The target is an Actinomycetes phosphopantetheine attachment site, with the sequence: MSTTKTVPEFLTAFLRARCPDIDSVGPDDDLVDTGVLNSMHFVELLYLIEAELGTEISLDEVSTDDFRTVSRITRRFFTPGHGLGATAKE

The starting antibody Fv, numbered sequentially along each chain, is: VH: QVQLVQSGAEVKKPGSSVKVSCKASGGTSGKSLIHWVRQAPGQGLEWMGEILPKRGRTDYNQRFKGRVTITADESTSTAYMELSSLRSEDTAVYYCARTSSNTMSFELPIWGQGTLVTVSS VL: DIVMTQTPLSLSVTPGQPASISCRSSQSLVLYNGIIYLHWYLQKPGQSPQLLIYEASKRFSGVPDRFSGSGSGTDFTLKISRVEAEDVGVYYCMQSIESPHTFGQGTKLEIK

This is the structural model for those sequences.
Amino acid sequence: MSTTKTVPEFLTAFLRARCPDIDSVGPDDDLVDTGVLNSMHFVELLYLIEAELGTEISLDEVSTDDFRTVSRITRRFFTPGHGLGATAKE
Amino acid sequence: QVQLVQSGAEVKKPGSSVKVSCKASGGTSGKSLIHWVRQAPGQGLEWMGEILPKRGRTDYNQRFKGRVTITADESTSTAYMELSSLRSEDTAVYYCARTSSNTMSFELPIWGQGTLVTVSS
Amino acid sequence: DIVMTQTPLSLSVTPGQPASISCRSSQSLVLYNGIIYLHWYLQKPGQSPQLLIYEASKRFSGVPDRFSGSGSGTDFTLKISRVEAEDVGVYYCMQSIESPHTFGQGTKLEIK
């Protein structure tokens, strides 16, 4: 978990725009059941992740739980050698 | 070319429910949203809700407060909108529409032909 | 809810003359990503709405260049440089920045 303390800048900007209580959002706070990731916000977040990685993400290869928290998003997509993010750079 | 084809017109009694279908023909992105928009006779457009068919995630206009349910069947490329506890004020043309997969602005380039739902006693 | 206010609500134009329609939103439609979430639709008599302009100023494919859009923040304008008979119908602005998505009241354009 080499960079789990650093949240990507795009994710911070997204949360500031879509979550009114950004200062209270911790890395393990639920983004799904709280309504932050509705249908549109989920697609917006997905496009932002794809832009950061430079490749398309298949919705068949991810689950809702992969997006449930900041920690899960970071682990799934932005941890070297882990998840779809590592394979997407190829 | 992608087209949205909706189910036919319906006549309903107050208190009943209606379920309108919207079938997408041609290719679609798994990230496209399907929206439902209605238009009462001689009136403007009113957004009802949306669904991401690939994931089943929805968002609803709270004005309808649990009377609207939007679903999708990915195997048939069909979305559905069900409106319950119908009233005469629900008489309208109901449209489905789809977002572009080429932008992040969620504009609606593709619309169905509309489904007239008439609620009368 | 974001209120979208269109002016005028009705417009009668001599063929070949320009037309201008204003749309004002109760909140900014520009997001952190720089995108403007304002779109224009035309509903011709008896038809479904059709997209004309997206992101305030971008013409959708197949839309004639006599249509142009401008604006940012809360104030937007749709212009038709020379109105033709095929342009009759009701014009709607729409915001897609947040739920519920909302439309202006519509501007009915007629030929005199």

All structures and changes in binding described here are computed predictions, not laboratory measurements.

The first mutant carries heavy p.Gly30Ile, and the predicted consequence for complex formation is a large loss. This CDR-H1 glycine only grazes target Leu59, and the mutant cannot be placed reliably on the target. So marginal a contact does not explain the loss; the loop may need glycine's small size or flexibility.

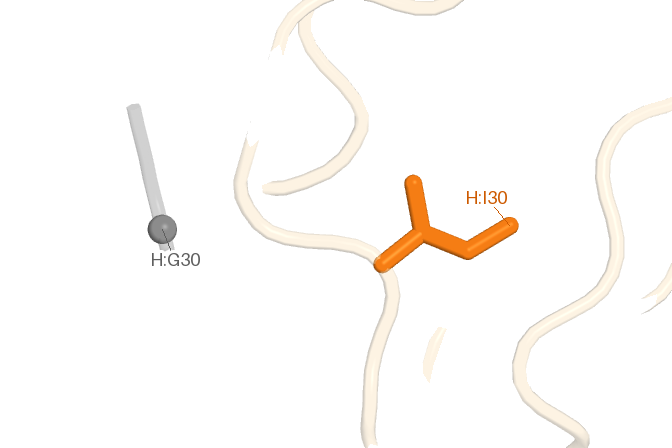
Heavy p.Gly30Ile on the earlier pose, old residue gray and new orange, with no target residue (blue in other close-ups) near enough to draw. Here and below, any dashes link polar atoms that lie close in one sampled model; the description keeps to bonds found in a majority of the models.

In the mutant with heavy p.Asp59Ser and p.Phe106Leu, modelled binding is weaker than in the current lead, still the starting design. In CDR-H2, serine touches target Asn38 but loses aspartate's hydrogen bond to it. In CDR-H3, leucine reaches only target Met40, whereas phenylalanine also covers Val43 and Glu44. Either loss could be responsible.

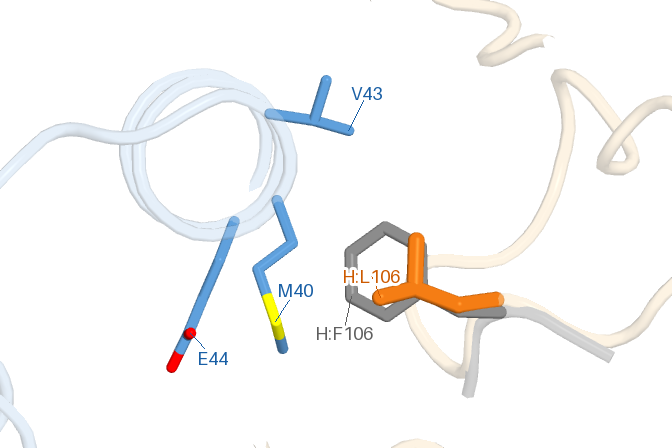
Heavy p.Phe106Leu beside target Met40, Val43 and Glu44.

Together, heavy p.Lys31Leu and p.Arg57Val are expected to weaken the complex greatly, leaving no dependable pose. In the lead, heavy Lys31 lies against target Leu46 and Tyr47 and forms salt bridges with target Glu50 and Glu56, while heavy Arg57 hydrogen-bonds to the backbone of target Leu37. Neither aliphatic replacement can supply these polar interactions.

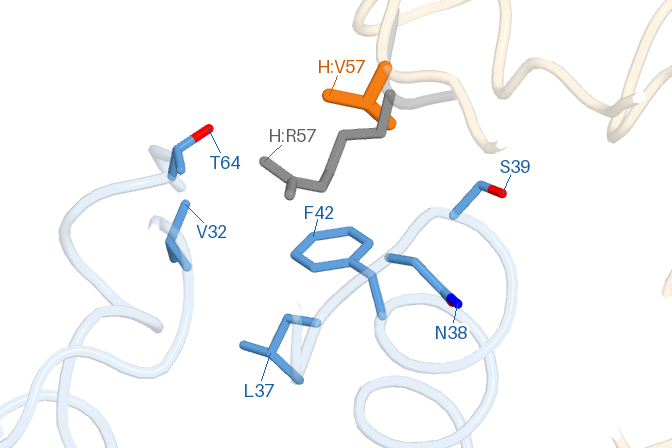
Heavy p.Arg57Val on the earlier pose, near target Leu37, Ser39 and Phe42.

For heavy p.Lys31Trp with p.Met104Asn, the computed result is a large loss, and the binding mode becomes uncertain. Tryptophan removes the charge facing the target's acidic residues, while asparagine makes polar a CDR-H3 position that rests on target Tyr47 and Leu48. Their effects cannot be separated.

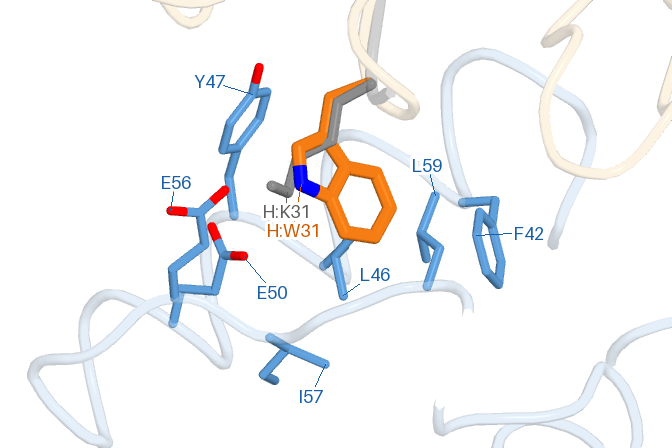
Heavy p.Lys31Trp on the earlier pose, near target Leu46, Tyr47, Glu50 and Glu56.

With heavy p.Arg57Val alone, predicted binding is stronger than in the current lead. Valine gives up the hydrogen bond to target Leu37 and contact with Phe42, settling against target Asn38 and Ser39. A compact nonpolar side chain apparently suits this CDR-H2 position, which implicates heavy p.Lys31Leu in the earlier paired loss. This mutant becomes the current lead.

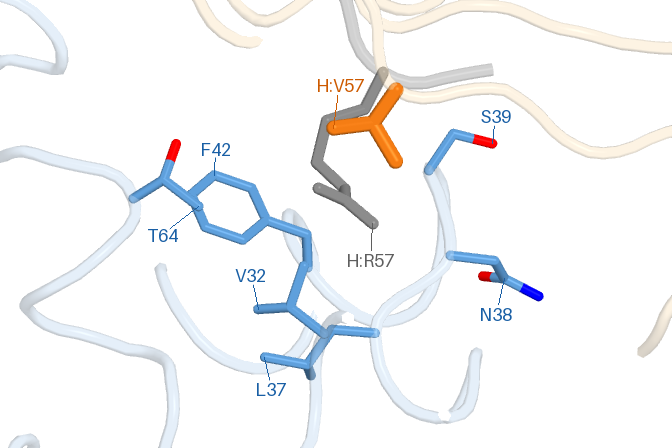
Heavy p.Arg57Val beside target Leu37, Asn38, Ser39 and Phe42.

Heavy p.Leu52Lys with p.Arg55Gln is expected to weaken the complex severely, and no credible pose emerges. Lysine brings charge to where leucine meets the hydrophobic target residues Phe42 and Val43. The shorter glutamine may also miss arginine's hydrogen bond to the backbone of target Val62.

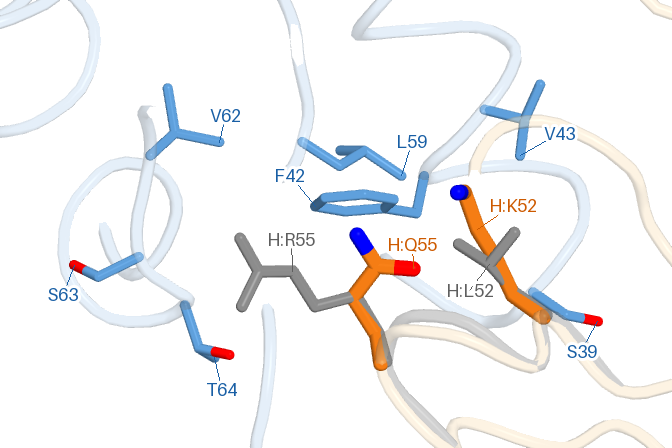
Heavy p.Leu52Lys and p.Arg55Gln on the earlier pose, near target Phe42, Val43 and Val62.

Combining heavy p.Thr58Ser and p.Asp59Leu brings a large predicted loss in complex formation, with no trustworthy placement. The threonine only skims target Asn38 and Ser39, so suspicion falls more on removing aspartate's hydrogen bond to Asn38, although the pair cannot establish this.

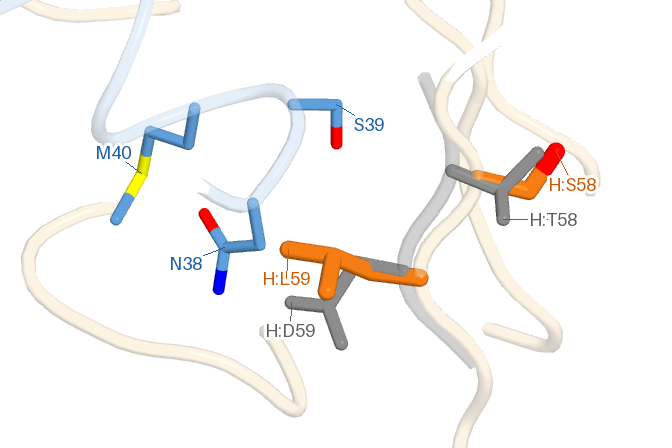
Heavy p.Thr58Ser and p.Asp59Leu on the earlier pose, near target Asn38, Ser39 and Met40.

In the mutant with heavy p.Phe106Ile and light p.Ser96Thr, computed binding is weaker than in the current lead. Isoleucine keeps target Met40 but loses Val43 and Glu44, while the CDR-L3 position stays at the fringe of Met40. A new backbone hydrogen bond from heavy Asn102 to target Tyr47 does not compensate. As with leucine, an aliphatic group seems a poor substitute for the broad ring.

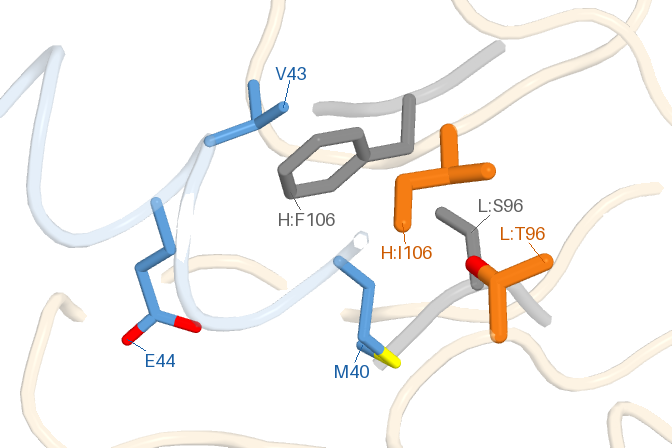
Heavy p.Phe106Ile and light p.Ser96Thr beside target Met40, Val43 and Glu44.

Heavy p.Gly30Val with p.Met104Val is expected to weaken the complex sharply, leaving its geometry unresolved. A branched residue again replaces the CDR-H1 glycine, and valine in CDR-H3 may lack methionine's reach toward target Tyr47 and Leu48.

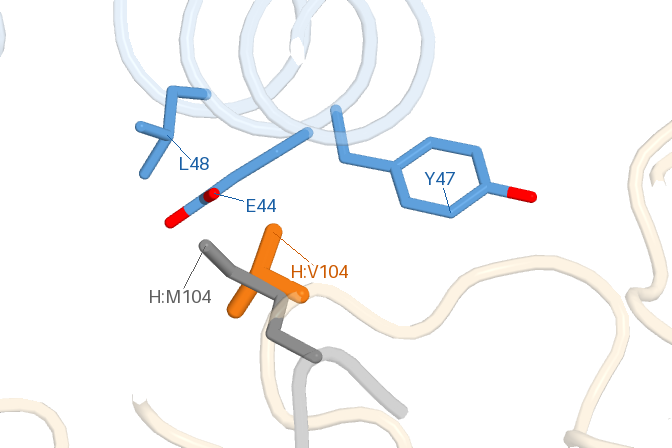
Heavy p.Met104Val beside target Glu44, Tyr47 and Leu48.

The modelled consequence of heavy p.Leu33Tyr with light p.Tyr32Val is a large loss, without a reliable pose. Tyrosine may crowd the space where leucine meets target Ser39, Met40 and Val43. In CDR-L1, valine removes a ring that lies on target Phe14 and Ala17, along with tyrosine's hydrogen bond to target Glu44.

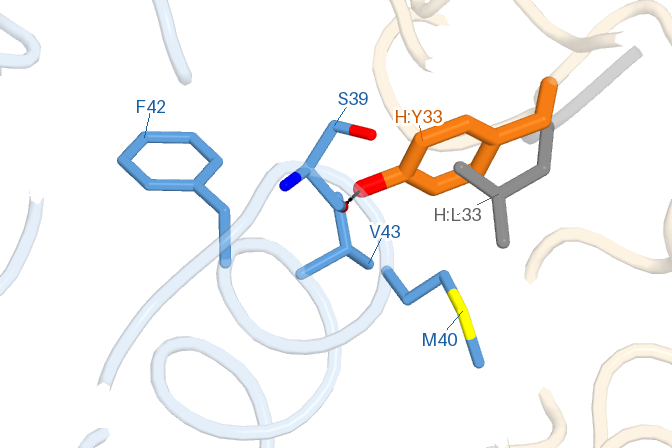
Heavy p.Leu33Tyr beside target Ser39, Met40, Phe42 and Val43.

With heavy p.Glu50Asp and p.Val57Leu, predicted binding is stronger than in the current lead. The shorter aspartate retains the hydrogen bond to target Ser39 but not that to the Met40 backbone. Leucine trades target Asn38 for Phe42, a plausible hydrophobic gain, and light Leu31 now meets target Arg18. Neither mutation earns sole credit, and both are carried forward.

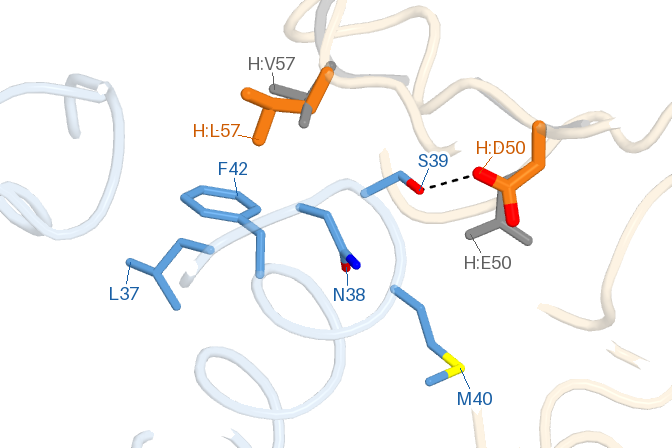
Heavy p.Glu50Asp and p.Val57Leu beside target Asn38, Ser39, Met40 and Phe42.

Heavy p.Asp50Gln is expected to weaken the complex. Glutamine still hydrogen-bonds to target Ser39, although light Leu31 loses target Arg18. The local contacts do not explain the decline; a carboxylate may simply accept that bond better than a neutral amide.

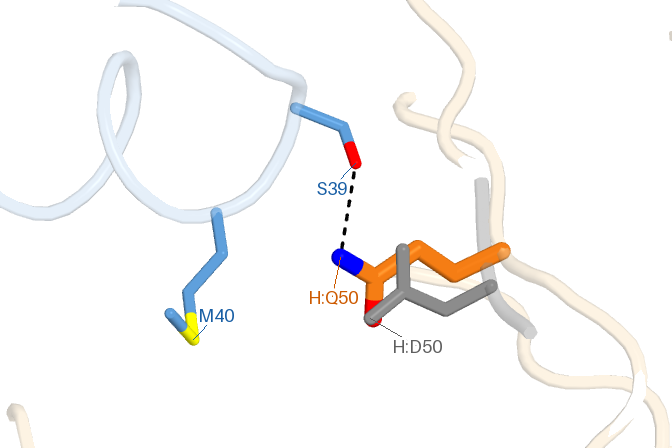
Heavy p.Asp50Gln beside target Ser39 and Met40.

Heavy p.Thr58Gln makes essentially no predicted difference to complex formation. Both side chains merely brush target Asn38 and Ser39, consistent with a peripheral position, and the lead keeps threonine.

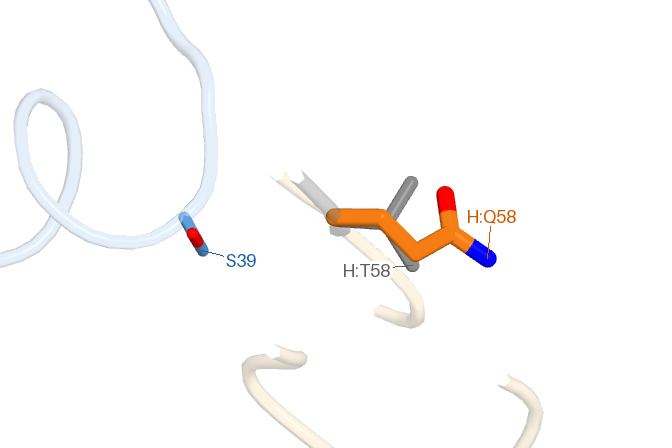
Heavy p.Thr58Gln beside target Ser39.

In the mutant with heavy p.Lys54Phe and p.Asp59Leu, modelled binding is weaker than in the current lead. Phenylalanine spreads over target Phe42, Leu59 and Val62 to Thr64 but forfeits the salt bridge to Asp60. Leucine gains target Met40 but cannot hydrogen-bond to Asn38, and heavy Lys31 loses target Glu56. The added packing apparently fails to repay the lost polar interactions.

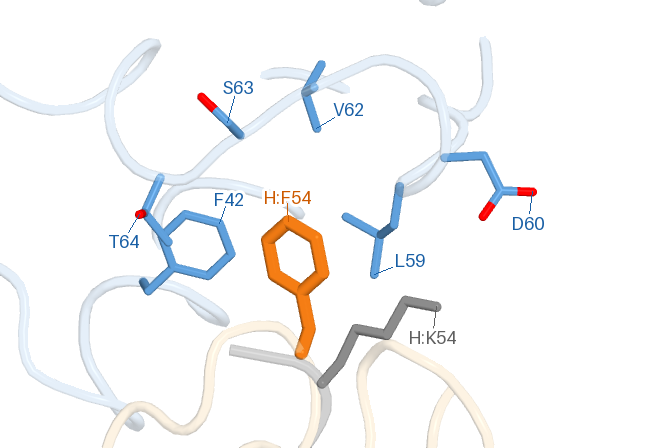
Heavy p.Lys54Phe beside target Phe42, Leu59, Asp60 and Val62 to Thr64.

Heavy p.Leu52Val with p.Ser101Met is expected to weaken the complex. The shorter valine withdraws from target Phe42 and Val43 and touches Ser39 instead, probably leaving hydrophobic surface less well covered. In CDR-H3, serine's backbone hydrogen bond to target Tyr47 gives way to a glancing contact.

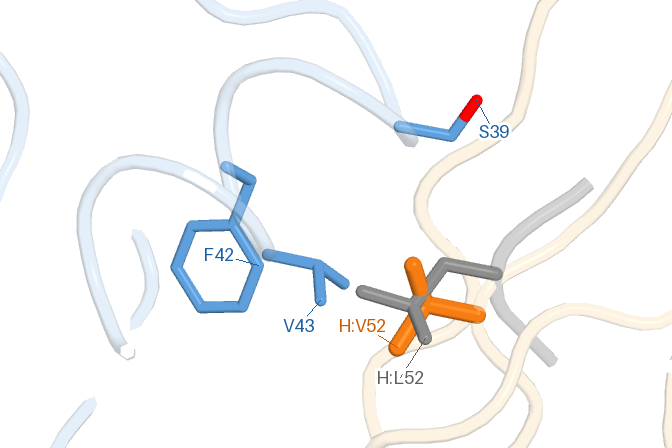
Heavy p.Leu52Val beside target Ser39, Phe42 and Val43.

For heavy p.Leu33Ile with p.Arg55Phe, the predicted consequence is a gain. Isoleucine adds target Val43 while keeping Ser39 and Met40. Phenylalanine exchanges arginine's hydrogen bonds to the target backbone for packing across target Phe42, Leu59, Val62, Ser63 and Thor64, a partly hydrophobic surface that plausibly suits a ring. Either mutation may contribute, and both enter the current lead.

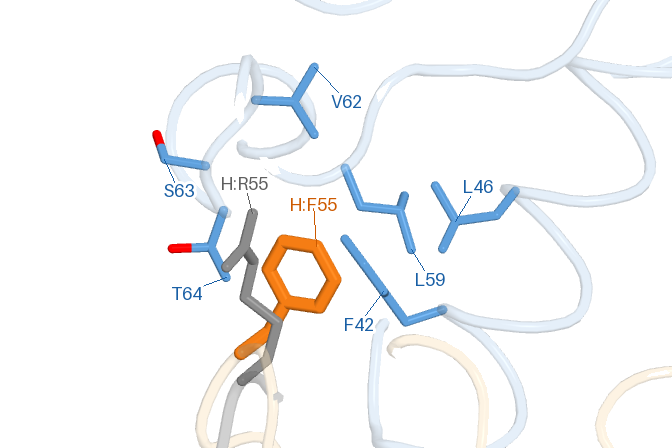
Heavy p.Arg55Phe beside target Phe42, Leu59 and Val62 to Thr64.

With heavy p.Ile33Phe and light p.Leu31Asp, computed binding is far weaker than in the current lead. Phenylalanine loses target Met40, and heavy Leu52 parts from target Ser39 and Val43, suggesting that the ring disturbs its neighbours. Aspartate forms a salt bridge with target Arg18 but sits near the like charge of Glu44.

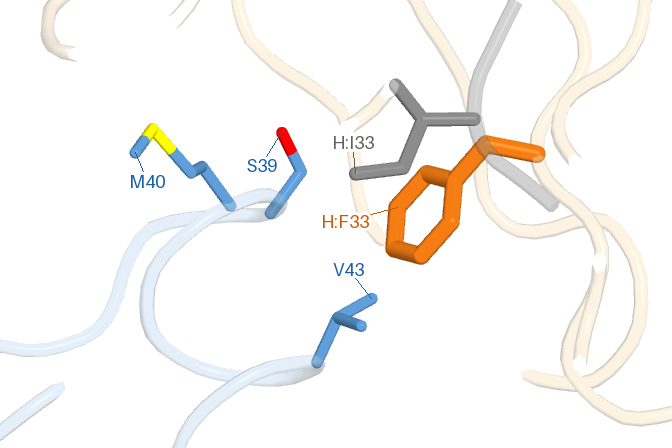
Heavy p.Ile33Phe beside target Ser39, Met40 and Val43.

Light p.Leu31Asp with p.Ser96Leu is expected to leave the complex about as stable, and neither is retained. Aspartate's attraction to target Arg18 may be offset by repulsion from Glu44. Leucine settles onto target Met40, while light Ile97 loses its backbone hydrogen bond to target Arg18. Because aspartate is tolerated here, heavy p.Ile33Phe is the likelier cause of the preceding loss.

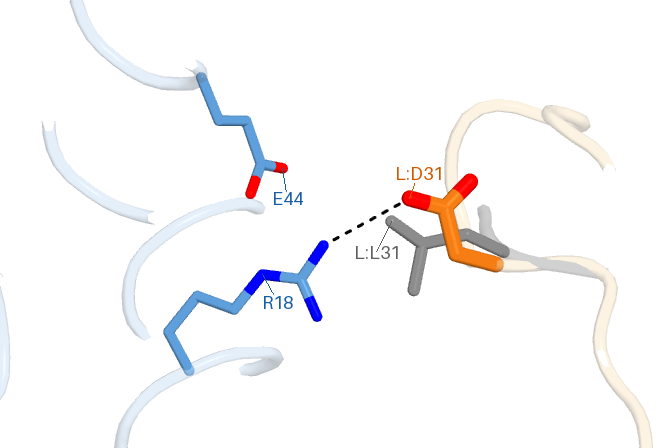
Light p.Leu31Asp beside target Arg18 and Glu44.

The best design of the series carries heavy p.Leu33Ile, p.Glu50Asp, p.Arg55Phe and p.Arg57Leu. It has a confidently modelled interface and is predicted to bind far better than the start: VH: QVQLVQSGAEVKKPGSSVKVSCKASGGTSGKSIIHWVRQAPGQGLEWMGDILPKFGLTDYNQRFKGRVTITADESTSTAYMELSSLRSEDTAVYYCARTSSNTMSFELPIWGQGTLVTVSS VL: DIVMTQTPLSLSVTPGQPASISCRSSQSLVLYNGIIYLHWYLQKPGQSPQLLIYEASKRFSGVPDRFSGSGSGTDFTLKISRVEAEDVGVYYCMQSIESPHTFGQGTKLEIK

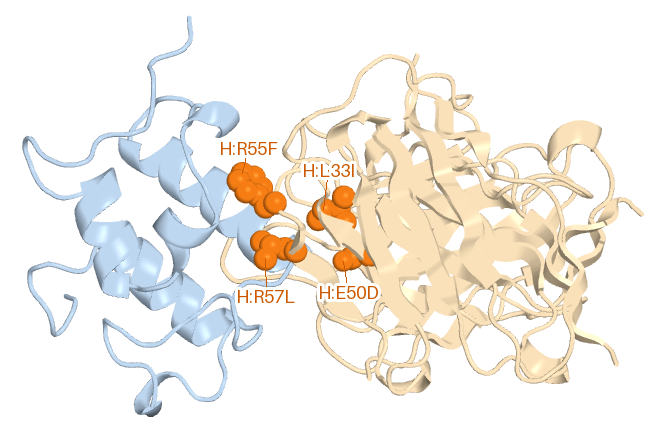
The final complex, target pale blue and binder pale orange, with side chains that differ from the start as orange spheres.

Against this target, the predictions favor a closely fitted hydrophobic core. Heavy Ile33, Leu52 and Phe106 cover the target helix at Met40, Phe42 and Val43, while heavy Phe55 and Leu57 extend the packing from target Phe42 toward Thr64. Heavy positions 33, 52 and 57 appear to want medium aliphatic side chains, and 55 and 106 aromatic rings. Heavy Met104 on target Tyr47, and light Tyr32 on target Ala17 and Glu44, flank this core.

The favored designs also keep specific polar partners: heavy Lys31 and Lys54 for target Glu50 and Asp60, and heavy Asp50 and Asp59 for target Ser39 and Asn38. The predictions discourage neutralizing these, branching at heavy 30, a ring at heavy 33, charge or shortening at heavy 52, and smaller residues at heavy 104 and 106. Most of these preferences rest on paired mutations, so their assignment to single positions remains an inference.